The surface this nanobody covers on CutA, a divalent-cation tolerance protein from Acidobacteriota, is mostly helical: a small hydrophobic patch bordered by glutamines and glutamates, with charged loop residues to one side.

Target sequence: MTDAIMVITTVGSEQQAITIAEELIQQELVACVNILPTMRSIYRFKGKVFDDEENMLILKTTRDLFTDVSAVISQLHTYEVPEIVAFSVEHCKDEFLDWIRQNVRKTGR

Starting nanobody: QVQLQESGGGLVQAGGSLRLSCAASGSGVSLNLVTWYRQAPGKQREWVATMLLDTPPSYASSVEGRFTLSRDNAKNTVYLQMNSLKPEDTAVYYCNLLFDGQKYWGQGTQVTVSS

The two are predicted to dock like this:
Amino acid sequence: MTDAIMVITTVGSEQQAITIAEELIQQELVACVNILPTMRSIYRFKGKVFDDEENMLILKTTRDLFTDVSAVISQLHTYEVPEIVAFSVEHCKDEFLDWIRQNVRKTGR
Amino acid sequence: QVQLQESGGGLVQAGGSLRLSCAASGSGVSLNLVTWYRQAPGKQREWVATMLLDTPPSYASSVEGRFTLSRDNAKNTVYLQMNSLKPEDTAVYYCNLLFDGQKYWGQGTQVTVSS
């Protein structure tokens, strides 16, 4: 189990995705943000079914930064209950793992 | 409309100190997440320090131990105390506020550290 994590979050527009991605990079909280093309989301909320266009962001960072990443997303997110989910990276090629670590804050926390 | 006003920049000799201020104004504004960035000529903008609400600030390694971020909620103002300044700290310093789903930027304040 590495200290790397992949975090996903879903937003209501490409412009919001870009705003969040740029802020996370500028604060050195993530090494990379992938912004996926506009997708169709079908979901239940408060007893109703919705069919919306959304964008997914995939973030690559380290586990000690999740709280700070989550805070930035939450301040910029317009959703009442934003999707912010982390997945642990079990295996990662050494060079890519080093690249992630070198391109984010070092907190020691 | 939310507005940010930076102040406190100037010319200082190496080893000196400056205190930057970032005052936020506008209906209902609060200092939810305040970040200082800096940009030297010909370089990309660089993260300096961040404060989330009243929690302890985070600092870039290049400034940790020398810079201190604090706030005065009554004045809606964040301060960046910069001690032991070095020529490499020379840059335009920008205040950034994340509030109510939006990013707000100040105009920047010039800090010049002479050797």

Residues are numbered sequentially along each chain, without an antibody numbering scheme. At the start, the binder's L33, L52 and L98 cover the target's A71, V72, Q75 and L76. Binder T35, Y37 and W47 gather around target Q27, while binder K103 pairs with target E23.

All structures and binding effects here are computed, not measured. Each mutant alters the template, meaning the best nanobody so far.

True or false: S58K changes binding very little.

Prediction: False; binding deteriorates sharply. S58, in CDR2, only grazes target R105, and with lysine there is no reliable bound arrangement. Repulsion between the two positive charges is a plausible cause.

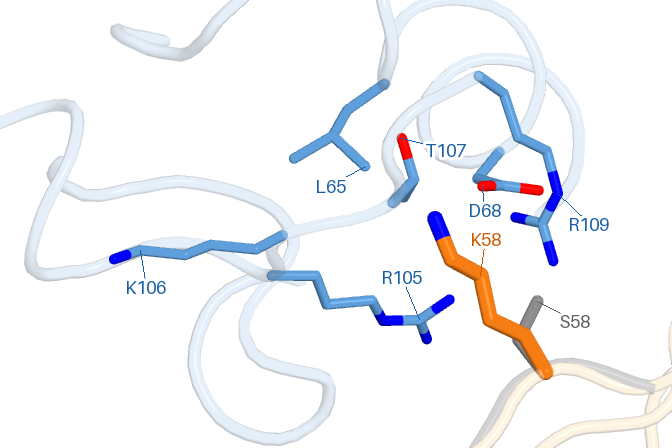
S58K overlaid on the template's pose near target R105, K106 and R109, with the old side chain gray, the new one orange and target residues blue. Throughout, dashed lines are the polar contacts of just the one model drawn; the description keeps to bonds found in a majority of the models.

What does T35H do to the strength of the complex?

Prediction: It weakens it greatly. This CDR1 threonine hydrogen-bonds to target Q27 and rests against it. The mutant cannot be placed with confidence, perhaps because a ring is too bulky here.

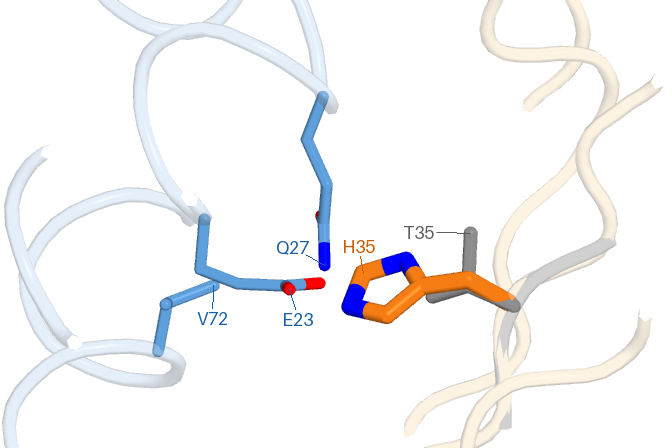
T35H overlaid on the template's pose, with target E23, Q27 and V72.

Is the K103Y mutant a stronger or weaker binder than the template?

Prediction: Much weaker. K103, in CDR3, lies against target T19 and forms a salt bridge with E23. Tyrosine leaves the docking uncertain, and its rigid ring may not fit where the flexible lysine does.

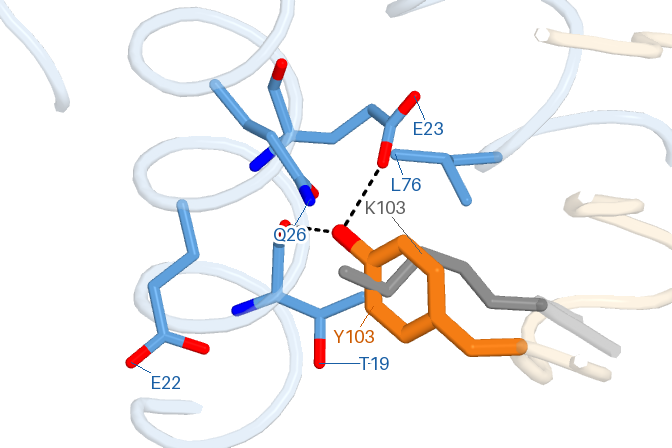
K103Y beside target T19, E23 and L76.

I'm curious: does T55L leave CutA bound more firmly?

Prediction: Yes, more firmly. T55, in CDR2, has no steady partner, whereas leucine leans on target R109, probably using the arginine's hydrocarbon stem. Elsewhere, binder T50 gains a hydrogen bond to target R105, L52 reaches target D68, and K103 bonds to the backbone of target T19, although N32 lets go of target Q75. T55L joins the template.

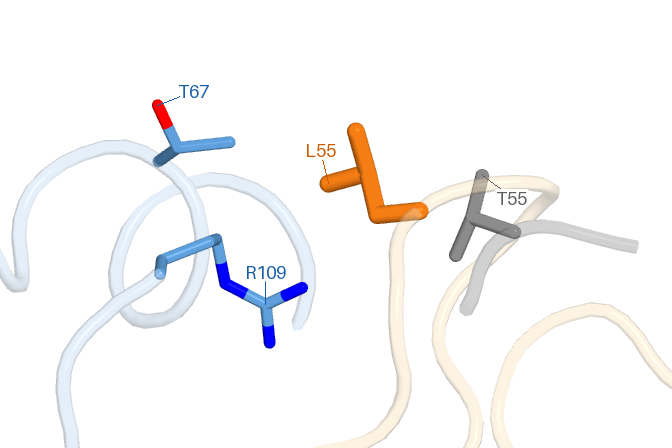
T55L with target T67 and R109.

True or false: F99Q makes little difference to binding.

Prediction: False; binding improves greatly. Old and new side chains alike only brush target Q75, and the one gain is a backbone hydrogen bond from binder R45 to target Q26. The contacts don't explain so large an effect. F99Q is carried forward.

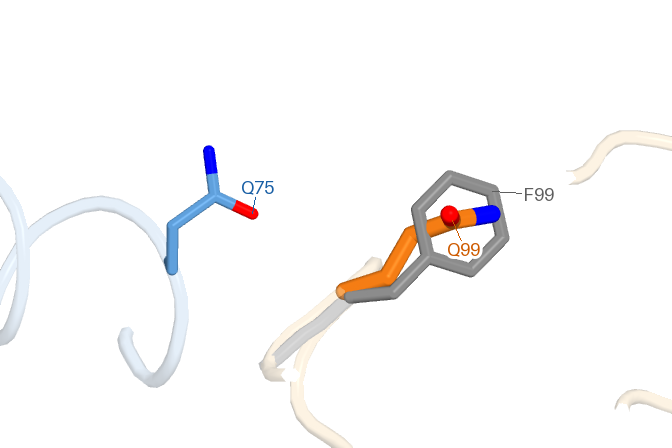
F99Q next to target Q75.

What do N96Y, G101Y and K103R together do to the complex?

Prediction: They weaken it severely. Y96 gains a hydrogen bond to target E23. Y101 trades glycine's backbone bond with target Q75 for contacts with Q16, T19 and L76, and R103 moves the salt bridge from target E23 to E22. The pose shifts, pulling binder L33 off target A71 and V72 and breaking Y37's bond to target E23. The new contacts seem to cost better ones, though no single mutation can be blamed.

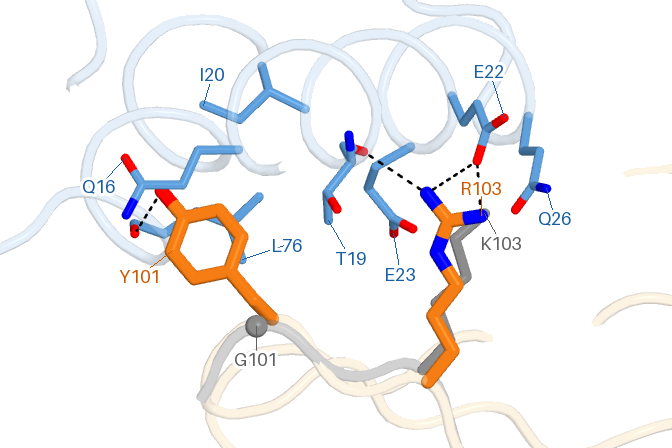
K103R and G101Y, with the old binder laid onto the new pose, near target Q16, T19, E22 and L76.

Does L98H make a stronger or weaker binder?

Prediction: Far weaker. L98, in CDR3, nestles among target E23, V72, Q75 and L76. Histidine yields no dependable pose, suggesting that a flat, polar ring is a poor match for this spot.

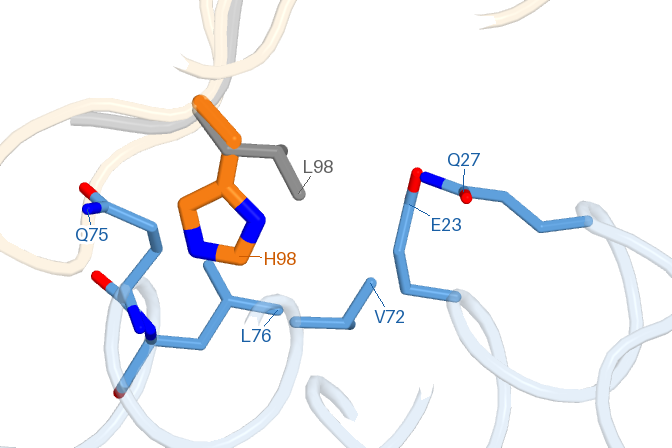
L98H overlaid on the template's pose, among target E23, V72, Q75 and L76.

I'd like your view: is CutA held more firmly after L33S?

Prediction: No, far less firmly. L33, in CDR1, covers target A71, V72 and Q75. Serine is probably too small and polar to do that job, and no convincing complex emerges.

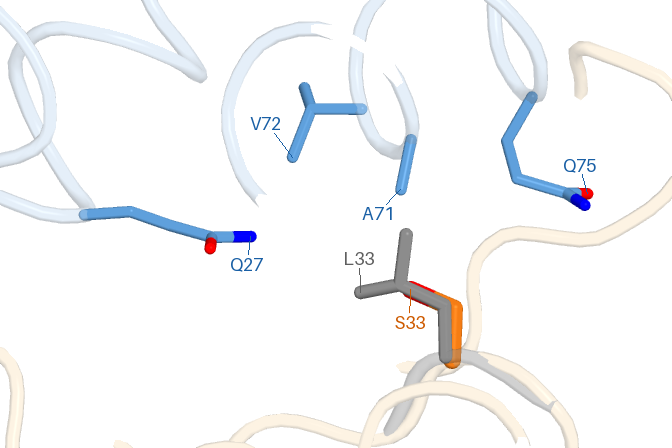
L33S overlaid on the template's pose, facing target A71, V72 and Q75.

True or false: combining L52I, L55F and L98D hardly affects binding.

Prediction: False; binding falls steeply. L52 contacts target D68 and A71, L55 meets target R109, and L98 covers the hydrophobic patch. The mutant has no settled placement. Aspartate beside the target's acidic E23 is a suspect, but its effect isn't isolated.

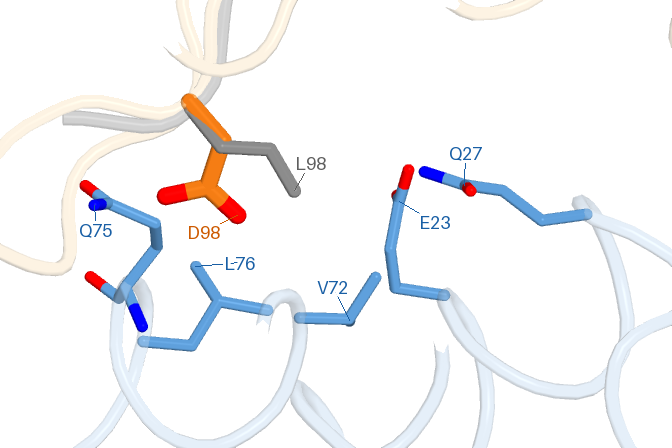
L98D overlaid on the template's pose, near target E23, V72 and L76.

How does L33Y affect the strength of the complex?

Prediction: It weakens it greatly. Tyrosine keeps leucine's partners and adds a hydrogen bond to target Q27, yet binder L55 and P56 both lose target R109. The larger ring may nudge CDR2 away.

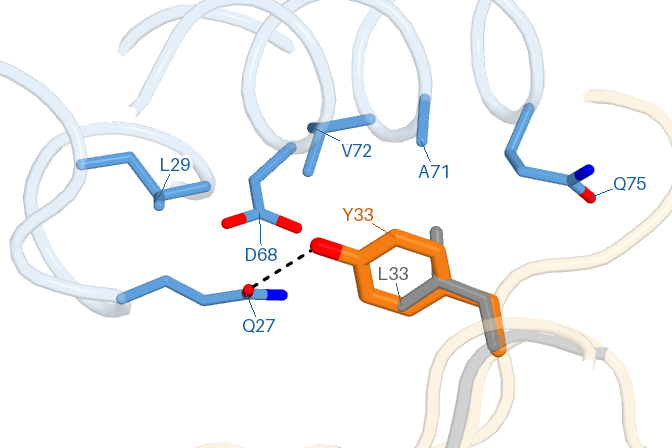
L33Y with target Q27, A71, V72 and Q75.

Is the L98G mutant stronger or weaker than the template?

Prediction: Much weaker. Leucine's close packing dwindles to faint contact with target Q75 and L76. Binder L33 slips from target A71 toward L76, and L55 loses target R109. New contacts between binder T50 and target Q27 apparently cannot make up for the missing side chain.

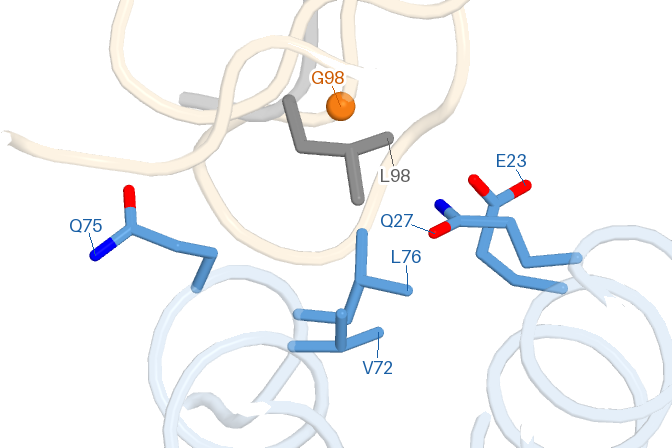
L98G among target E23, V72, Q75 and L76.

I wonder: do T35Q, L55Y and P56R together tighten the grip on CutA?

Prediction: No, they loosen it drastically. In the template, T35 bonds to target Q27, while L55 and the P56 backbone hold target R109. The mutant finds no trustworthy pose. All three replacements are larger, so crowding is possible at any of them.

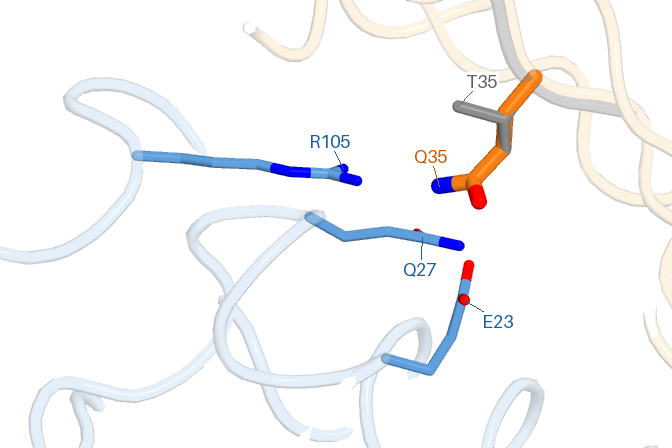
T35Q overlaid on the template's pose, with target E23, Q27 and R105.

True or false: L33Q leaves binding about the same.

Prediction: False; binding deteriorates badly. Glutamine is near leucine in size, yet the binder no longer docks reliably. Target A71 and V72 seem to need a nonpolar partner.

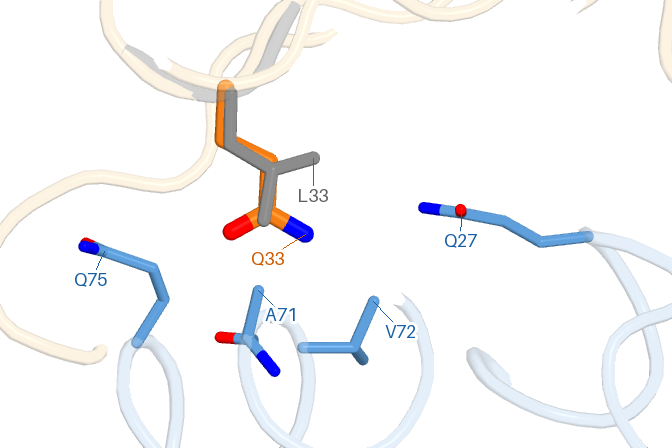
L33Q overlaid on the template's pose, beside target A71, V72 and Q75.

What do D100N, Q102N and K103V do to the complex?

Prediction: They strengthen it. Position 100 goes from grazing target Q75 to a backbone-to-backbone hydrogen bond with it, while 102 stays peripheral. V103 gives up target T19 and the E23 salt bridge but keeps L76. Binder S58 gains a bond to target R109, and R45 loses its backbone bond to target Q26. The credit can't be divided, but the salt bridge looks dispensable here. All three mutations enter the template.

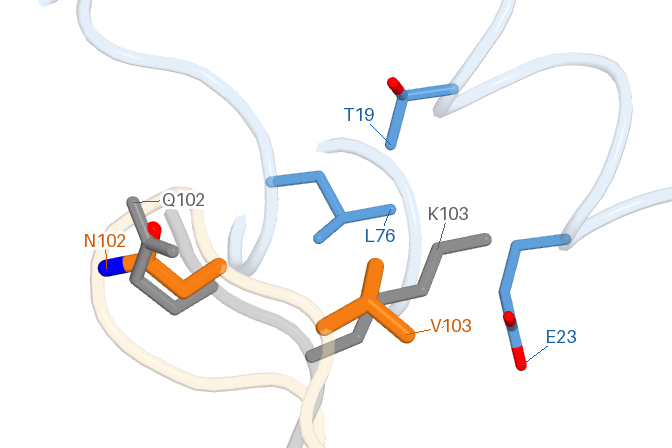
K103V and Q102N with target T19, E23 and L76.

Does L55E give a stronger or weaker binder?

Prediction: Far weaker. Glutamate might seem a natural partner for target R109, but the bound arrangement becomes uncertain. Leucine's nonpolar contact may be worth more than an exposed charge pair.

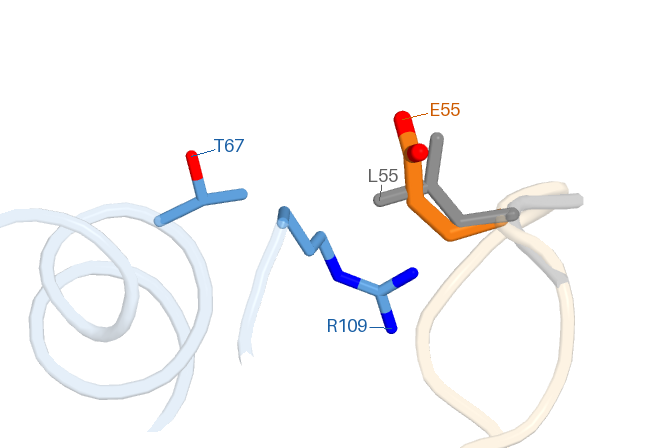
L55E overlaid on the template's pose, near target T67 and R109.

I'm curious whether G101S leaves CutA bound more firmly. Does it?

Prediction: No, less firmly. Serine keeps glycine's backbone bond with target Q75 and adds a bond to the backbone of H77, but binder N100 loses its own bond to target Q75. Glycine's flexibility may let the loop make both Q75 bonds.

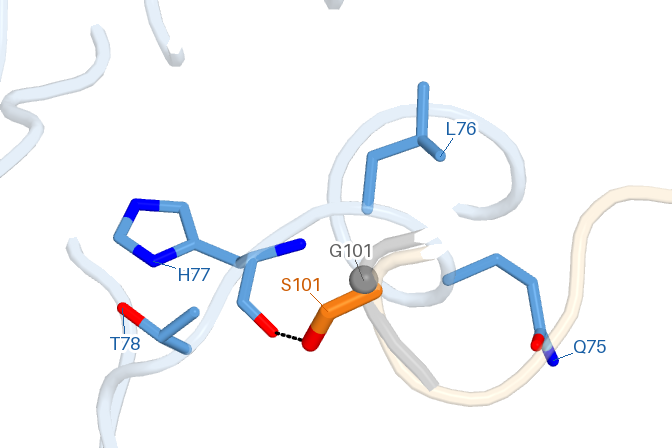
G101S alongside target Q75, L76 and H77.

True or false: L98V changes binding very little.

Prediction: False; binding drops sharply. Valine still touches target E23 and L76 and picks up Q75, but no longer reaches V72. Binder L33 loses target A71, and Y37 and N100 lose their hydrogen bonds. The shorter side chain appears to unsettle the wider interface.

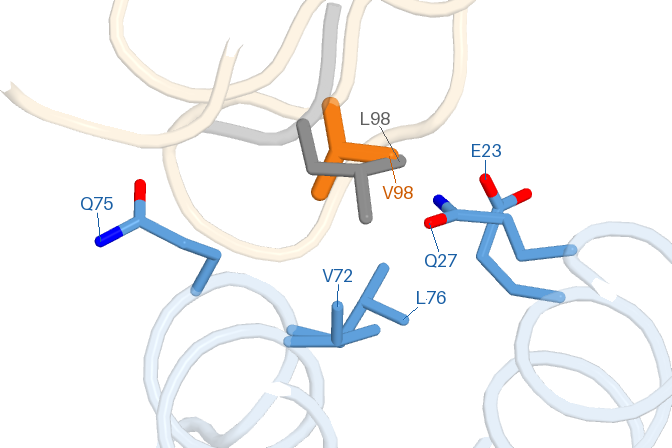
L98V among target E23, V72, Q75 and L76.

The best design overall carries T55L, F99Q, D100N, Q102N and K103V, and is predicted to bind far better than the start, with a confidently modelled interface.

Final sequence: QVQLQESGGGLVQAGGSLRLSCAASGSGVSLNLVTWYRQAPGKQREWVATMLLDLPPSYASSVEGRFTLSRDNAKNTVYLQMNSLKPEDTAVYYCNLLQNGNVYWGQGTQVTVSS

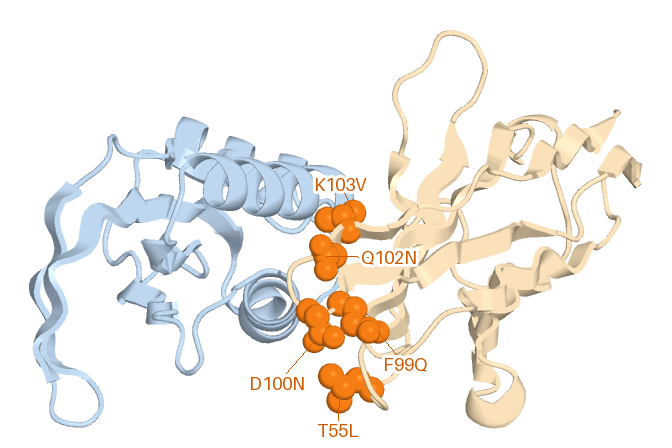
The final complex, with CutA pale blue, the nanobody pale orange and side chains that differ from the start as orange spheres.

For this face of CutA, the predictions favor leucines at binder positions 33 and 98, covering target A71, V72 and L76. Smaller, polar and aromatic replacements all fare much worse. Around them, the favored design keeps a compact T35 bonded to target Q27, the aromatic Y37 and W47 alongside, and L52 against target D68 and A71.

At the edges, the predictions favor leucine at 55 and serine at 58 facing target R109, glutamine over phenylalanine at 99, and glycine at 101 where the backbone meets target Q75. N100, N102 and V103 are supported as a set. They argue against lysine at 58, glutamate at 55, rings at 35 or 103, and new hydrogen bonds that come at the expense of the existing fit.